# A minibinder against a Caulobacter DUF2169 domain

The site on this DUF2169 domain-containing protein, from an unclassified Caulobacter, posed a mixed chemical problem. A strand edge offered backbone hydrogen-bonding groups, a neighbouring helix presented methionine and phenylalanine side chains, and arginines lay close by. A binder had to suit all of these in a single pose.

Target sequence: MTQMSYLDFPLGEASLEARAQDPGHPPAFFCSGVGQIAGSEVHKANLFLVRRSGDDPADCGELELRDRAWSGRLLFEPAAFGLLMRAFFAPAETKLSVQFFAHPDGDALKVRQLSFGVTRLT

Starting binder, 80 residues: SRIHRSGDYELEFDLELAEDNIVDIHFKVFKNGEFVGIMVIVVKIKAKNEEEVEEAFEKDREKVFYIADKLIEEGLNDNQ

In silico complex, binder last:
Amino acid sequence: MTQMSYLDFPLGEASLEARAQDPGHPPAFFCSGVGQIAGSEVHKANLFLVRRSGDDPADCGELELRDRAWSGRLLFEPAAFGLLMRAFFAPAETKLSVQFFAHPDGDALKVRQLSFGVTRLT
Amino acid sequence: SRIHRSGDYELEFDLELAEDNIVDIHFKVFKNGEFVGIMVIVVKIKAKNEEEVEEAFEKDREKVFYIADKLIEEGLNDNQ
């Protein structure tokens, strides 16, 4: 039975990145998170949180273990990414909690069935 | 002082030459004085050293601020 993975991200510590002369490169968040991924003892992740633009609705991103932390991307549906933008600009500290299944694919993990919640911390 | 205002938001920014002809503008975002987060806008402009960055940024500042304003507007409206 595949164990569900999870991560928590403090969005107040995220950086929102955009490019001025590349309209085809949409904004993305970069944030460190902590949780449990595929039963690994490595609990830290440094991930890009990105709006999904591809045609595969099952594709929620990909993770790779590097330098004692997970790296890679989580892909959010456009509406979900809009909620992240709103949470990021809110005046209160917010936490993004994500849950997903991680399927091995070589040295990487394919992220599937991503769900999330946003909680105000105080 | 390096501050750009967008509605209720104040953006304190610094310039960083990331590599030849690429400048990162790092914004500390505040809403009514409360820190919200960091926003980085990457700009391709002609600059190879810190002195050129200041001059080049002045030529492109309105474009950079427009993008910053639009990102904030998107977060406020959430109309997808």
């Amino acid at each position: 039975m595949t164990q569900m993975s999870y991560l928590d991200f403090p969005l107040g510590e995220a950086s929102l990145e955009a490019r001025a002369q590349d309209p085809g490169h949409p904004p993305a968040f970069f944030c460190s998170g902590v949780g449990q991924i595929a039963g690994s003892e490595v609990h830290k992740a440094n991930l890009f949180l990105v709006r999904r633009s591809g045609d595969d609705p099952a594709d929620c991103g990909e993770l790779e273990l590097r330098d004692r932390a997970w790296s890679g991307r989580l892909l959010f549906e456009p509406a979900a990414f809009g909620l992240l933008m709103r949470a990021f600009f809110a005046p209160a500290e917010t936490k993004l909690s994500v849950q997903f299944f991680a399927h091995p694919d070589g040295d990487a993990l394919k992220v599937r069935q991503l769900s999330f919640g946003v909680t105000r911390l105080t | 002082s390096r501050i750009h205002r967008s509605g209720d938001y104040e953006l304190e920014f610094d310039l960083e030459l990331a590599e030849d002809n690429i400048v990162d503008i790092h914004f500390k975002v505040f809403k009514n004085g409360e820190f919200v987060g960091i926003m980085v806008i990457v700009v391709k402009i002609k600059a190879k050293n810190e002195e050129e960055v200041e001059e080049a940024f002045e030529k492109d500042r309105e474009k950079v601020f427009y993008i910053a304003d639009k990102l904030i507007e998107e977060g406020l409206n959430d109309n997808q």

In the starting model, binder strand 4 paired with target L16, A18 and A20, while binder helix 1 reached target P27, R51, M85 and F89. All structures and binding outcomes here were computed, and none was measured. Each mutant was made from the working design, the best so far, and compared with it.

## The strand edge and the F89 patch

For Y9N+I38E, the predicted binding call was much weakened. Binder Y9 had lain against target F89 and hydrogen-bonded to its backbone, while binder I38 had touched target S15. The mutations removed an aromatic ring and put a charge on the pairing strand. No reliable pose emerged, so their effects could not be separated.

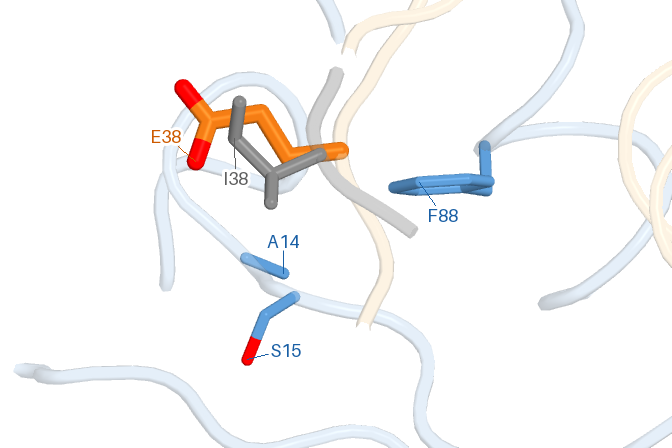
I38E laid onto the earlier design's pose near target A14, S15 and F88, with the old side chain gray, the new one orange and target residues blue. Dashes in these pictures mark polar contacts in a single prediction; the description keeps to bonds found in a majority of the models.

V42I+K44E+D78A drew a predicted verdict of gain and became the working design. Binder I42 and E44 kept their predecessors' contacts along target A18 to Q21. Binder A78 settled against target G82 and R86, where aspartate had only grazed R86. Closer packing there, or replacing a positive charge with a negative one near target R19, may have helped.

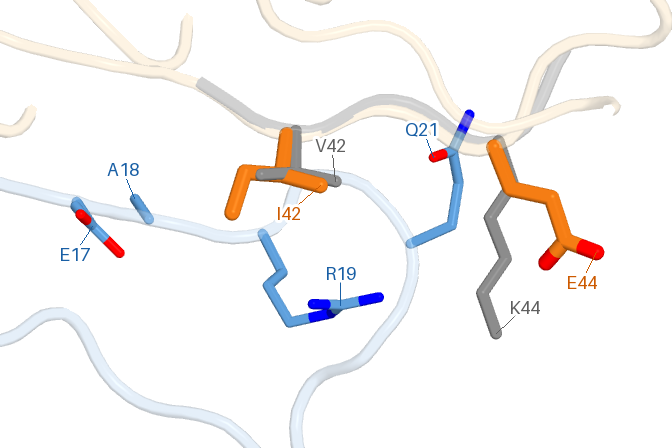
V42I and K44E beside target E17, A18, R19 and Q21.

V29F+E74Q was predicted to render the binder far less potent. Binder F29 reached target F88 as well as F89, but Q74 lost the glutamate's salt bridge to target R51 and most of its contact with M85. The missing charge was a plausible cause, although the larger ring may also have fitted poorly.

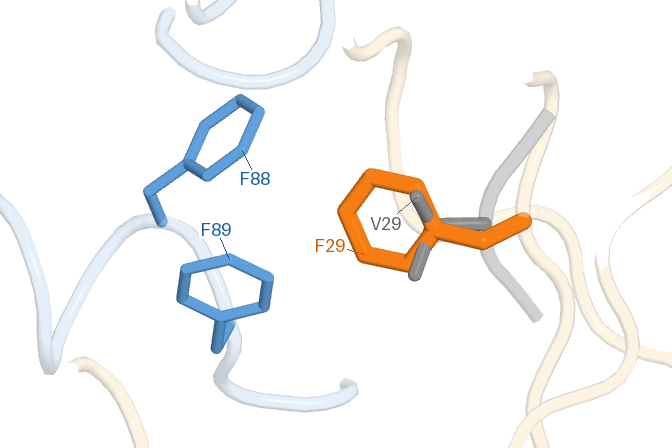
V29F beside target F88 and F89.

K31Y+L71Y produced much looser modelled binding. Binder Y31 still met target P91. Binder Y71 kept target P27 but exchanged L16 for A18 and M85, suggesting that a rigid, hydroxyl-bearing ring sat differently in the space leucine had filled.

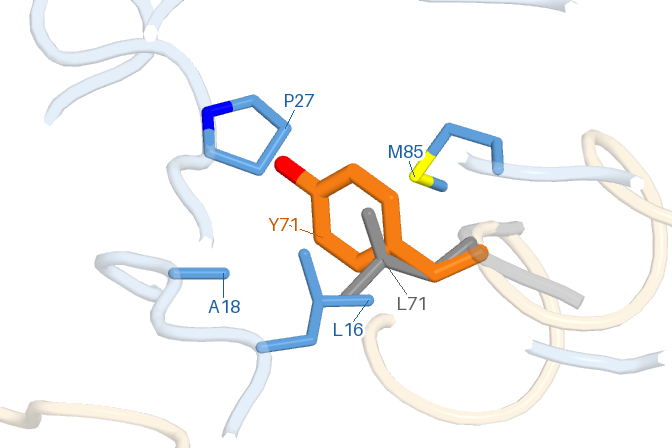
L71Y among target L16, A18, P27 and M85.

With V40I+V43I, the binder was expected to bind more strongly, and both mutations were carried forward. Binder I40 retained its backbone bonds to target L16 and A18 and added contact with E17. Binder I43 extended from target A20 to Q21. Isoleucine shares valine's strand-favoring β-branch, so the extra carbons probably added packing without disturbing the pairing.

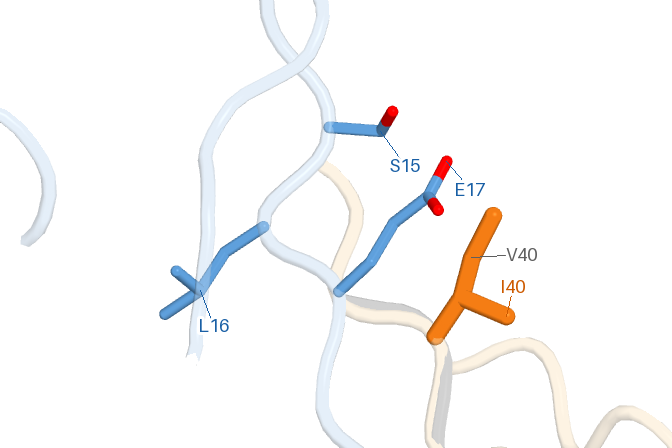
V40I beside target S15, L16 and E17.

## Where the binder's helix and sheet met the target

E34L+I42L+L71F made the binder far looser in the prediction. Binder L34 lost target P91, and binder N79 came away from target L83. Binder L42 kept the strand contacts, and F71 added target L16 and A18 to P27 and M85. That wider reach did not translate into a better design.

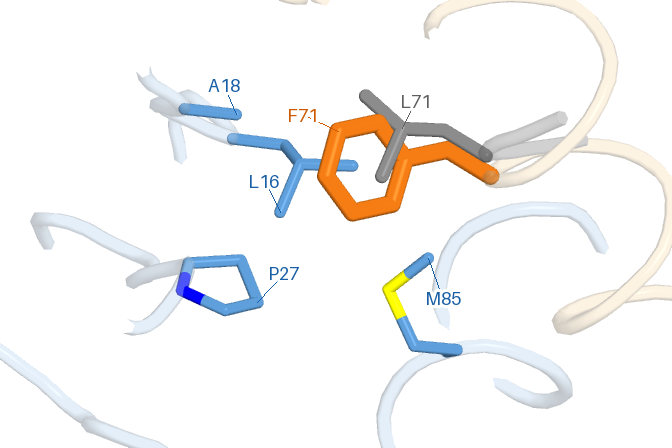
L71F among target L16, A18, P27 and M85.

The computed call on I38E+E44K+L71I was sharply weakened binding, with no dependable pose. The mutant put a charge on binder position 38 beside target S15, restored a positive one near target R19, and placed a β-branched residue in the helix facing target P27 and M85. Any of these could have contributed.

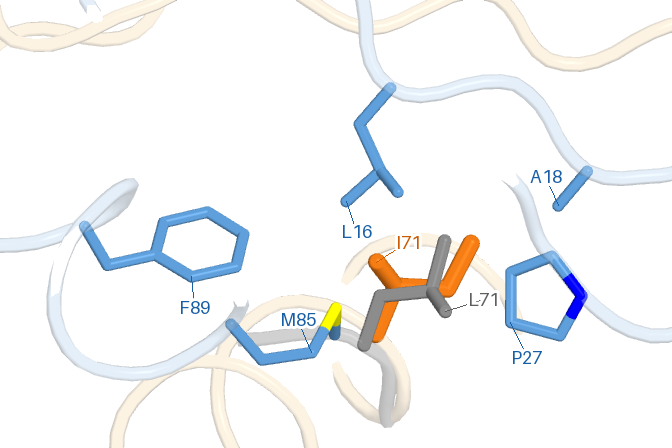
L71I laid onto the earlier design's pose, with target L16, A18, P27, M85 and F89.

Y9W+G37L+I42L+L71E came out as a large predicted loss, and its placement was uncertain. Tryptophan lacked the hydroxyl of binder Y9, which had bonded to target F89. Leucine added bulk where binder G37 had skirted target G12 and F88, and glutamate brought charge to the nonpolar contact of binder L71.

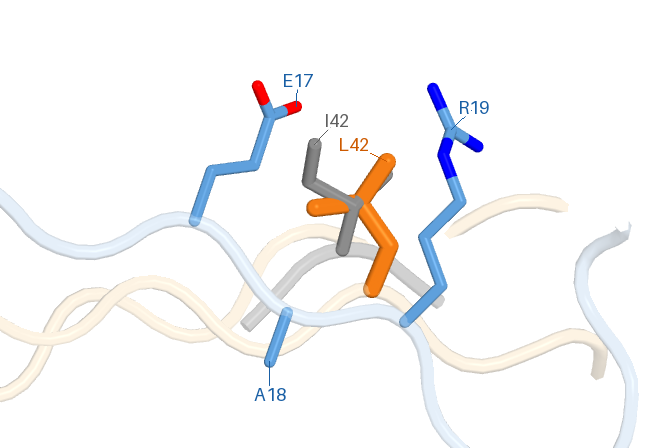
I42L beside target E17, A18 and R19.

Y9E+I40M+I41V+N79S appeared computationally to leave the binder far less potent, again without a settled pose. It gave up the binder's ring against target F89 and the β-branch opposite target L16 and A18. It also shortened binder N79, which had touched target L83 and hydrogen-bonded to the backbone of target A79.

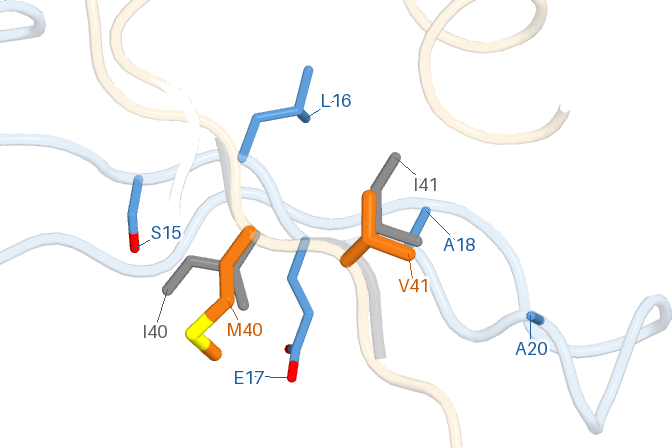
I40M and I41V along target S15, L16, E17, A18 and A20.

V29I+I45Q+L71V gave much looser predicted binding. Binder I29 only brushed target F89, Q45 made no lasting contact, and V71 traded target M85 for L16. Binder K31 and I43 also lost their contacts. New ones, including a salt bridge from binder E44 to target R19, suggested a shifted pose but did not compensate.

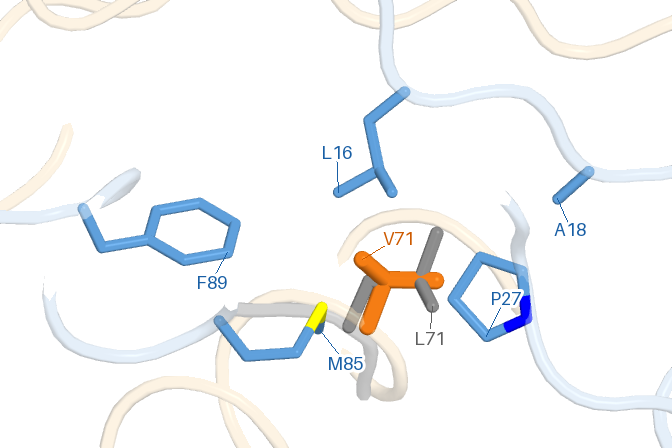
L71V with target L16, A18, P27, M85 and F89.

Given K31R+I40V+N79Y, the binder was expected to bind less strongly. Binder R31 stayed on target P91, although binder E34 left it. V40 kept its backbone bonds but lost target E17, and Y79 held neither of the asparagine's contacts with target A79 and L83. The strand pairing survived, which may have limited the damage.

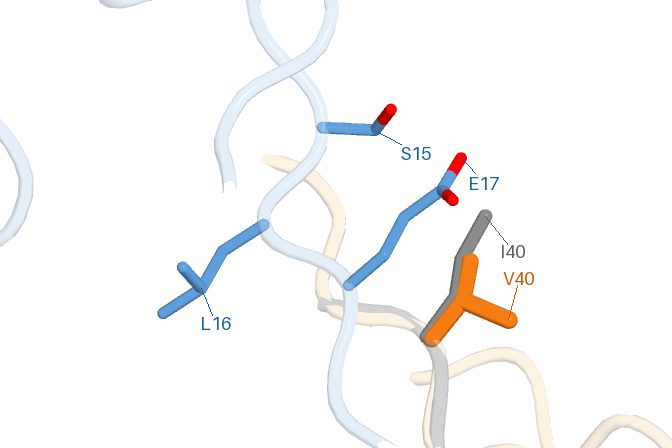
I40V beside target S15, L16 and E17.

Y9G+I42L+I43V+G75F likely made a far looser binder, by a prediction that could not place it reliably. Glycine removed the side chain that binder Y9 had presented to target F89, and both strand mutations altered packing along target R19 to Q21. Phenylalanine may have crowded the gap between binder G75 and target M85, R86 and F89.

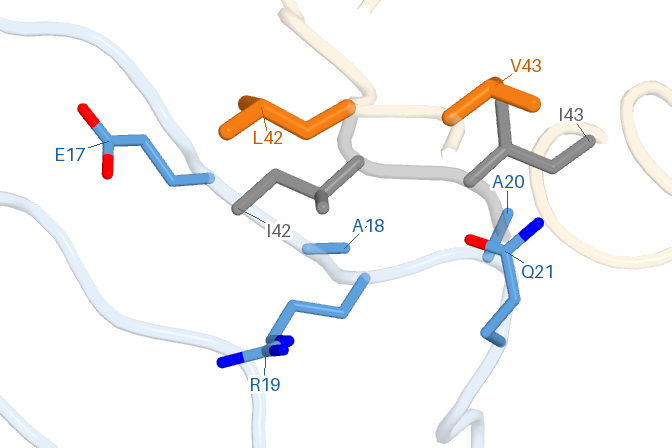
I42L and I43V along target E17, A18, R19, A20 and Q21.

For Y9V+L71E, the modelled call was greatly weakened binding, with no trustworthy pose. Valine could not reproduce the bond from binder Y9 to target F89, and a carboxylate was a poor chemical match for target P27 and M85.

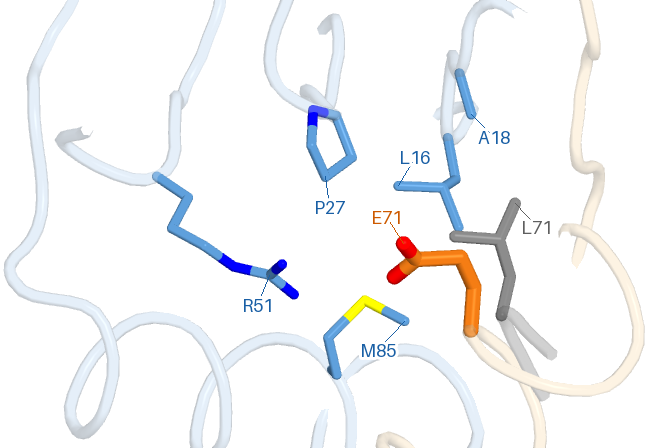
L71E with target L16, A18, P27, R51 and M85.

E44N+G75R received a predicted verdict of heavy loss and could not be docked with confidence. Binder E44 had bonded to target Q21 through its backbone, which asparagine could in principle do too. The likelier inferred problem was a long cation replacing binder G75 close to target R86, though the lost negative charge may have mattered.

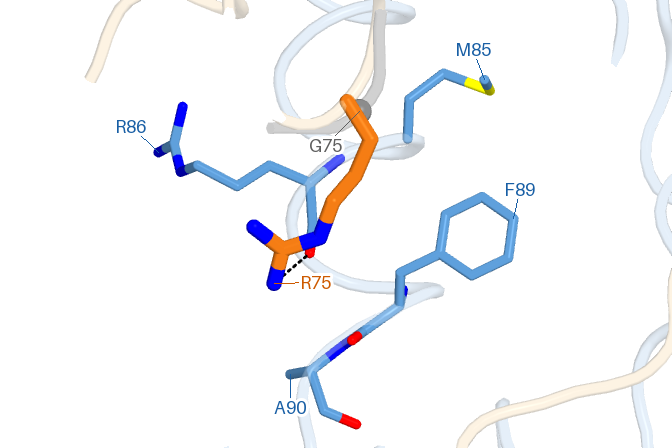
G75R near target M85, R86, F89 and A90.

V36L+I38S+L71M was computed to leave the binder much less potent, with its pose unresolved. Binder V36 had rested on target F89 and P91, I38 on target S15, and L71 on target P27 and M85. Losing two β-branched residues may have loosened the pairing strand, so methionine could not be judged separately.

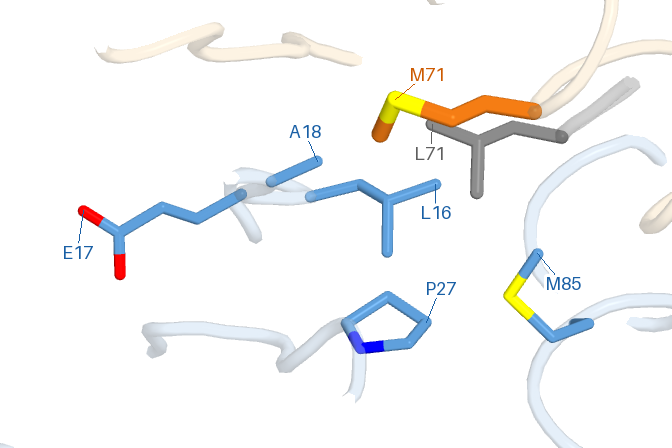
L71M with target L16, E17, A18, P27 and M85.

V29Y+L71T produced far looser binding in the model. Binder Y29 stayed on target F89, but the smaller, polar T71 left target P27 and M85 for F89. Binder K31 and E34 both lost target P91. As in the L71V mutant, binder E44 paired with target R19 and binder I67 reached target P23, hinting at a similar shift.

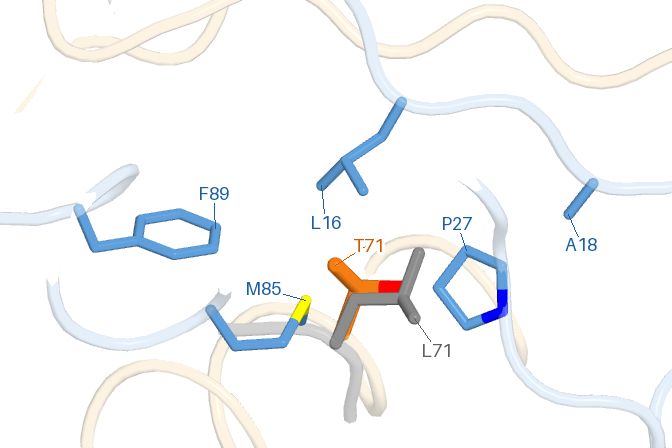
L71T with target L16, A18, P27, M85 and F89.

## The A20–Q21 loop and the adjoining helix face

Carrying H26K+I45S+E50P+I67V, the binder was predicted to bind more strongly, and this became the working design. Binder K26, S45 and P50 had no persistent target contacts, and V67 only skimmed target A18 to A20. Binder I41 gained target A20 and D60 hydrogen-bonded to target Q21, while I40 and I43 lost side-chain packing. The contacts did not clearly explain the gain, which may have come indirectly through the binder's fold.

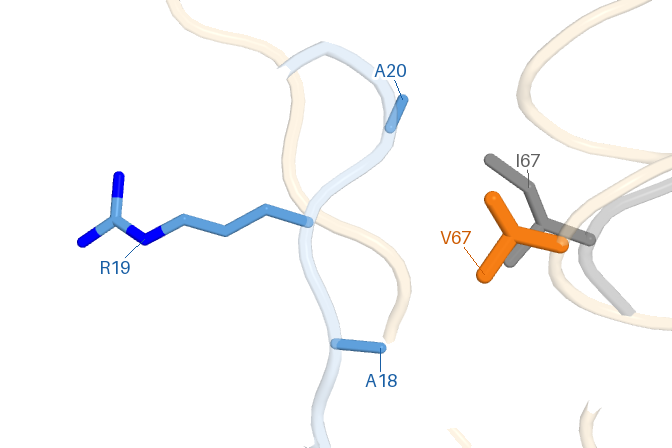
I67V near target A18, R19 and A20.

I38E+G75I made the binder far looser by prediction. Binder E38 kept its backbone bond to target L16 but lost S15. Binder I75 pressed on target M85 and F89, while Y9 lost both its packing and its hydrogen bond to F89, and V36 left target P91. The added bulk may have displaced the tyrosine, despite new contacts elsewhere.

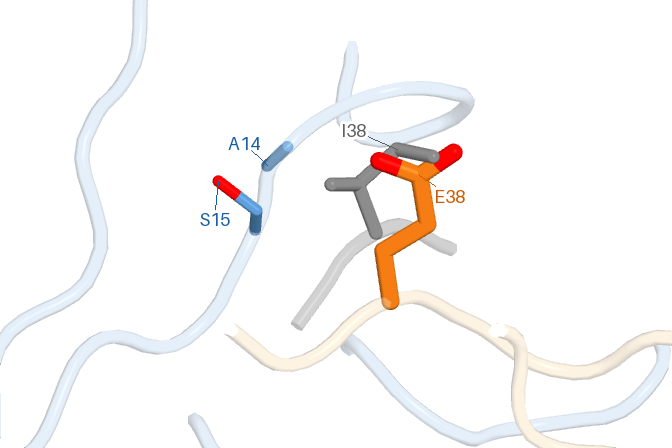
I38E beside target A14 and S15.

The predicted call for E34P+I43A+L71D was weakened binding. Binder P34 lost target P91, A43 remained marginal, and D71 kept target P27 but lost L16 and M85. Binder V29, V36 and I42 also shed packing contacts. New contacts with target P23 and F89 may have softened the cost of a charge in this nonpolar spot.

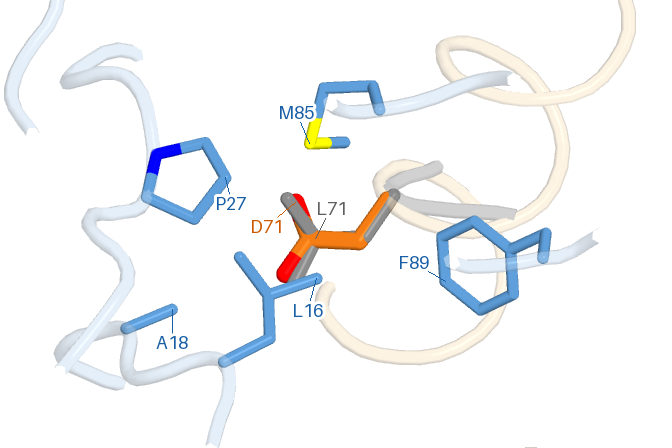
L71D with target L16, A18, P27, M85 and F89.

## The interface as a whole

The best design carried H26K+V40I+V42I+V43I+K44E+I45S+E50P+I67V+D78A. Its predicted binding was far better than the starting binder's, and its modelled interface was confident.

Final sequence: SRIHRSGDYELEFDLELAEDNIVDIKFKVFKNGEFVGIMIIIIESKAKNPEEVEEAFEKDREKVFYVADKLIEEGLNANQ

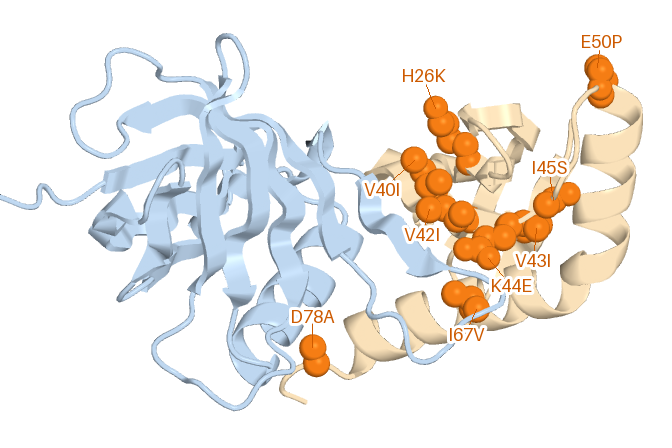
The final complex, with the target pale blue, the binder pale orange and side chains that differ from the start as orange spheres.

Because mutations always came in groups, preferences at single positions remained inferences. The predictions favored a β-branched, hydrophobic binder strand, with I38, I40 and I42 pairing with target L16, A18 and A20. At its end, binder E44 formed a salt bridge with target R19, and binder D60 hydrogen-bonded to target Q21.

Around target F89, they favored tyrosine at binder position 9 for both packing and a hydrogen bond, supported by V29, V36 and I72. Binder K31 and E34 covered target P91. On the binder's helix, they favored leucine at 71 against target L16, P27 and M85, glutamate at 74 for target R51, and glycine at 75. Beyond it, binder A78 and N79 fitted against target G82 and L83.

Every mutant that replaced binder Y9 or L71, enlarged V29 or G75, or made position 38 polar was predicted to bind worse. The models therefore argued against those changes, and against adding bulk for new contacts at the expense of the existing fit around target F89 and P91.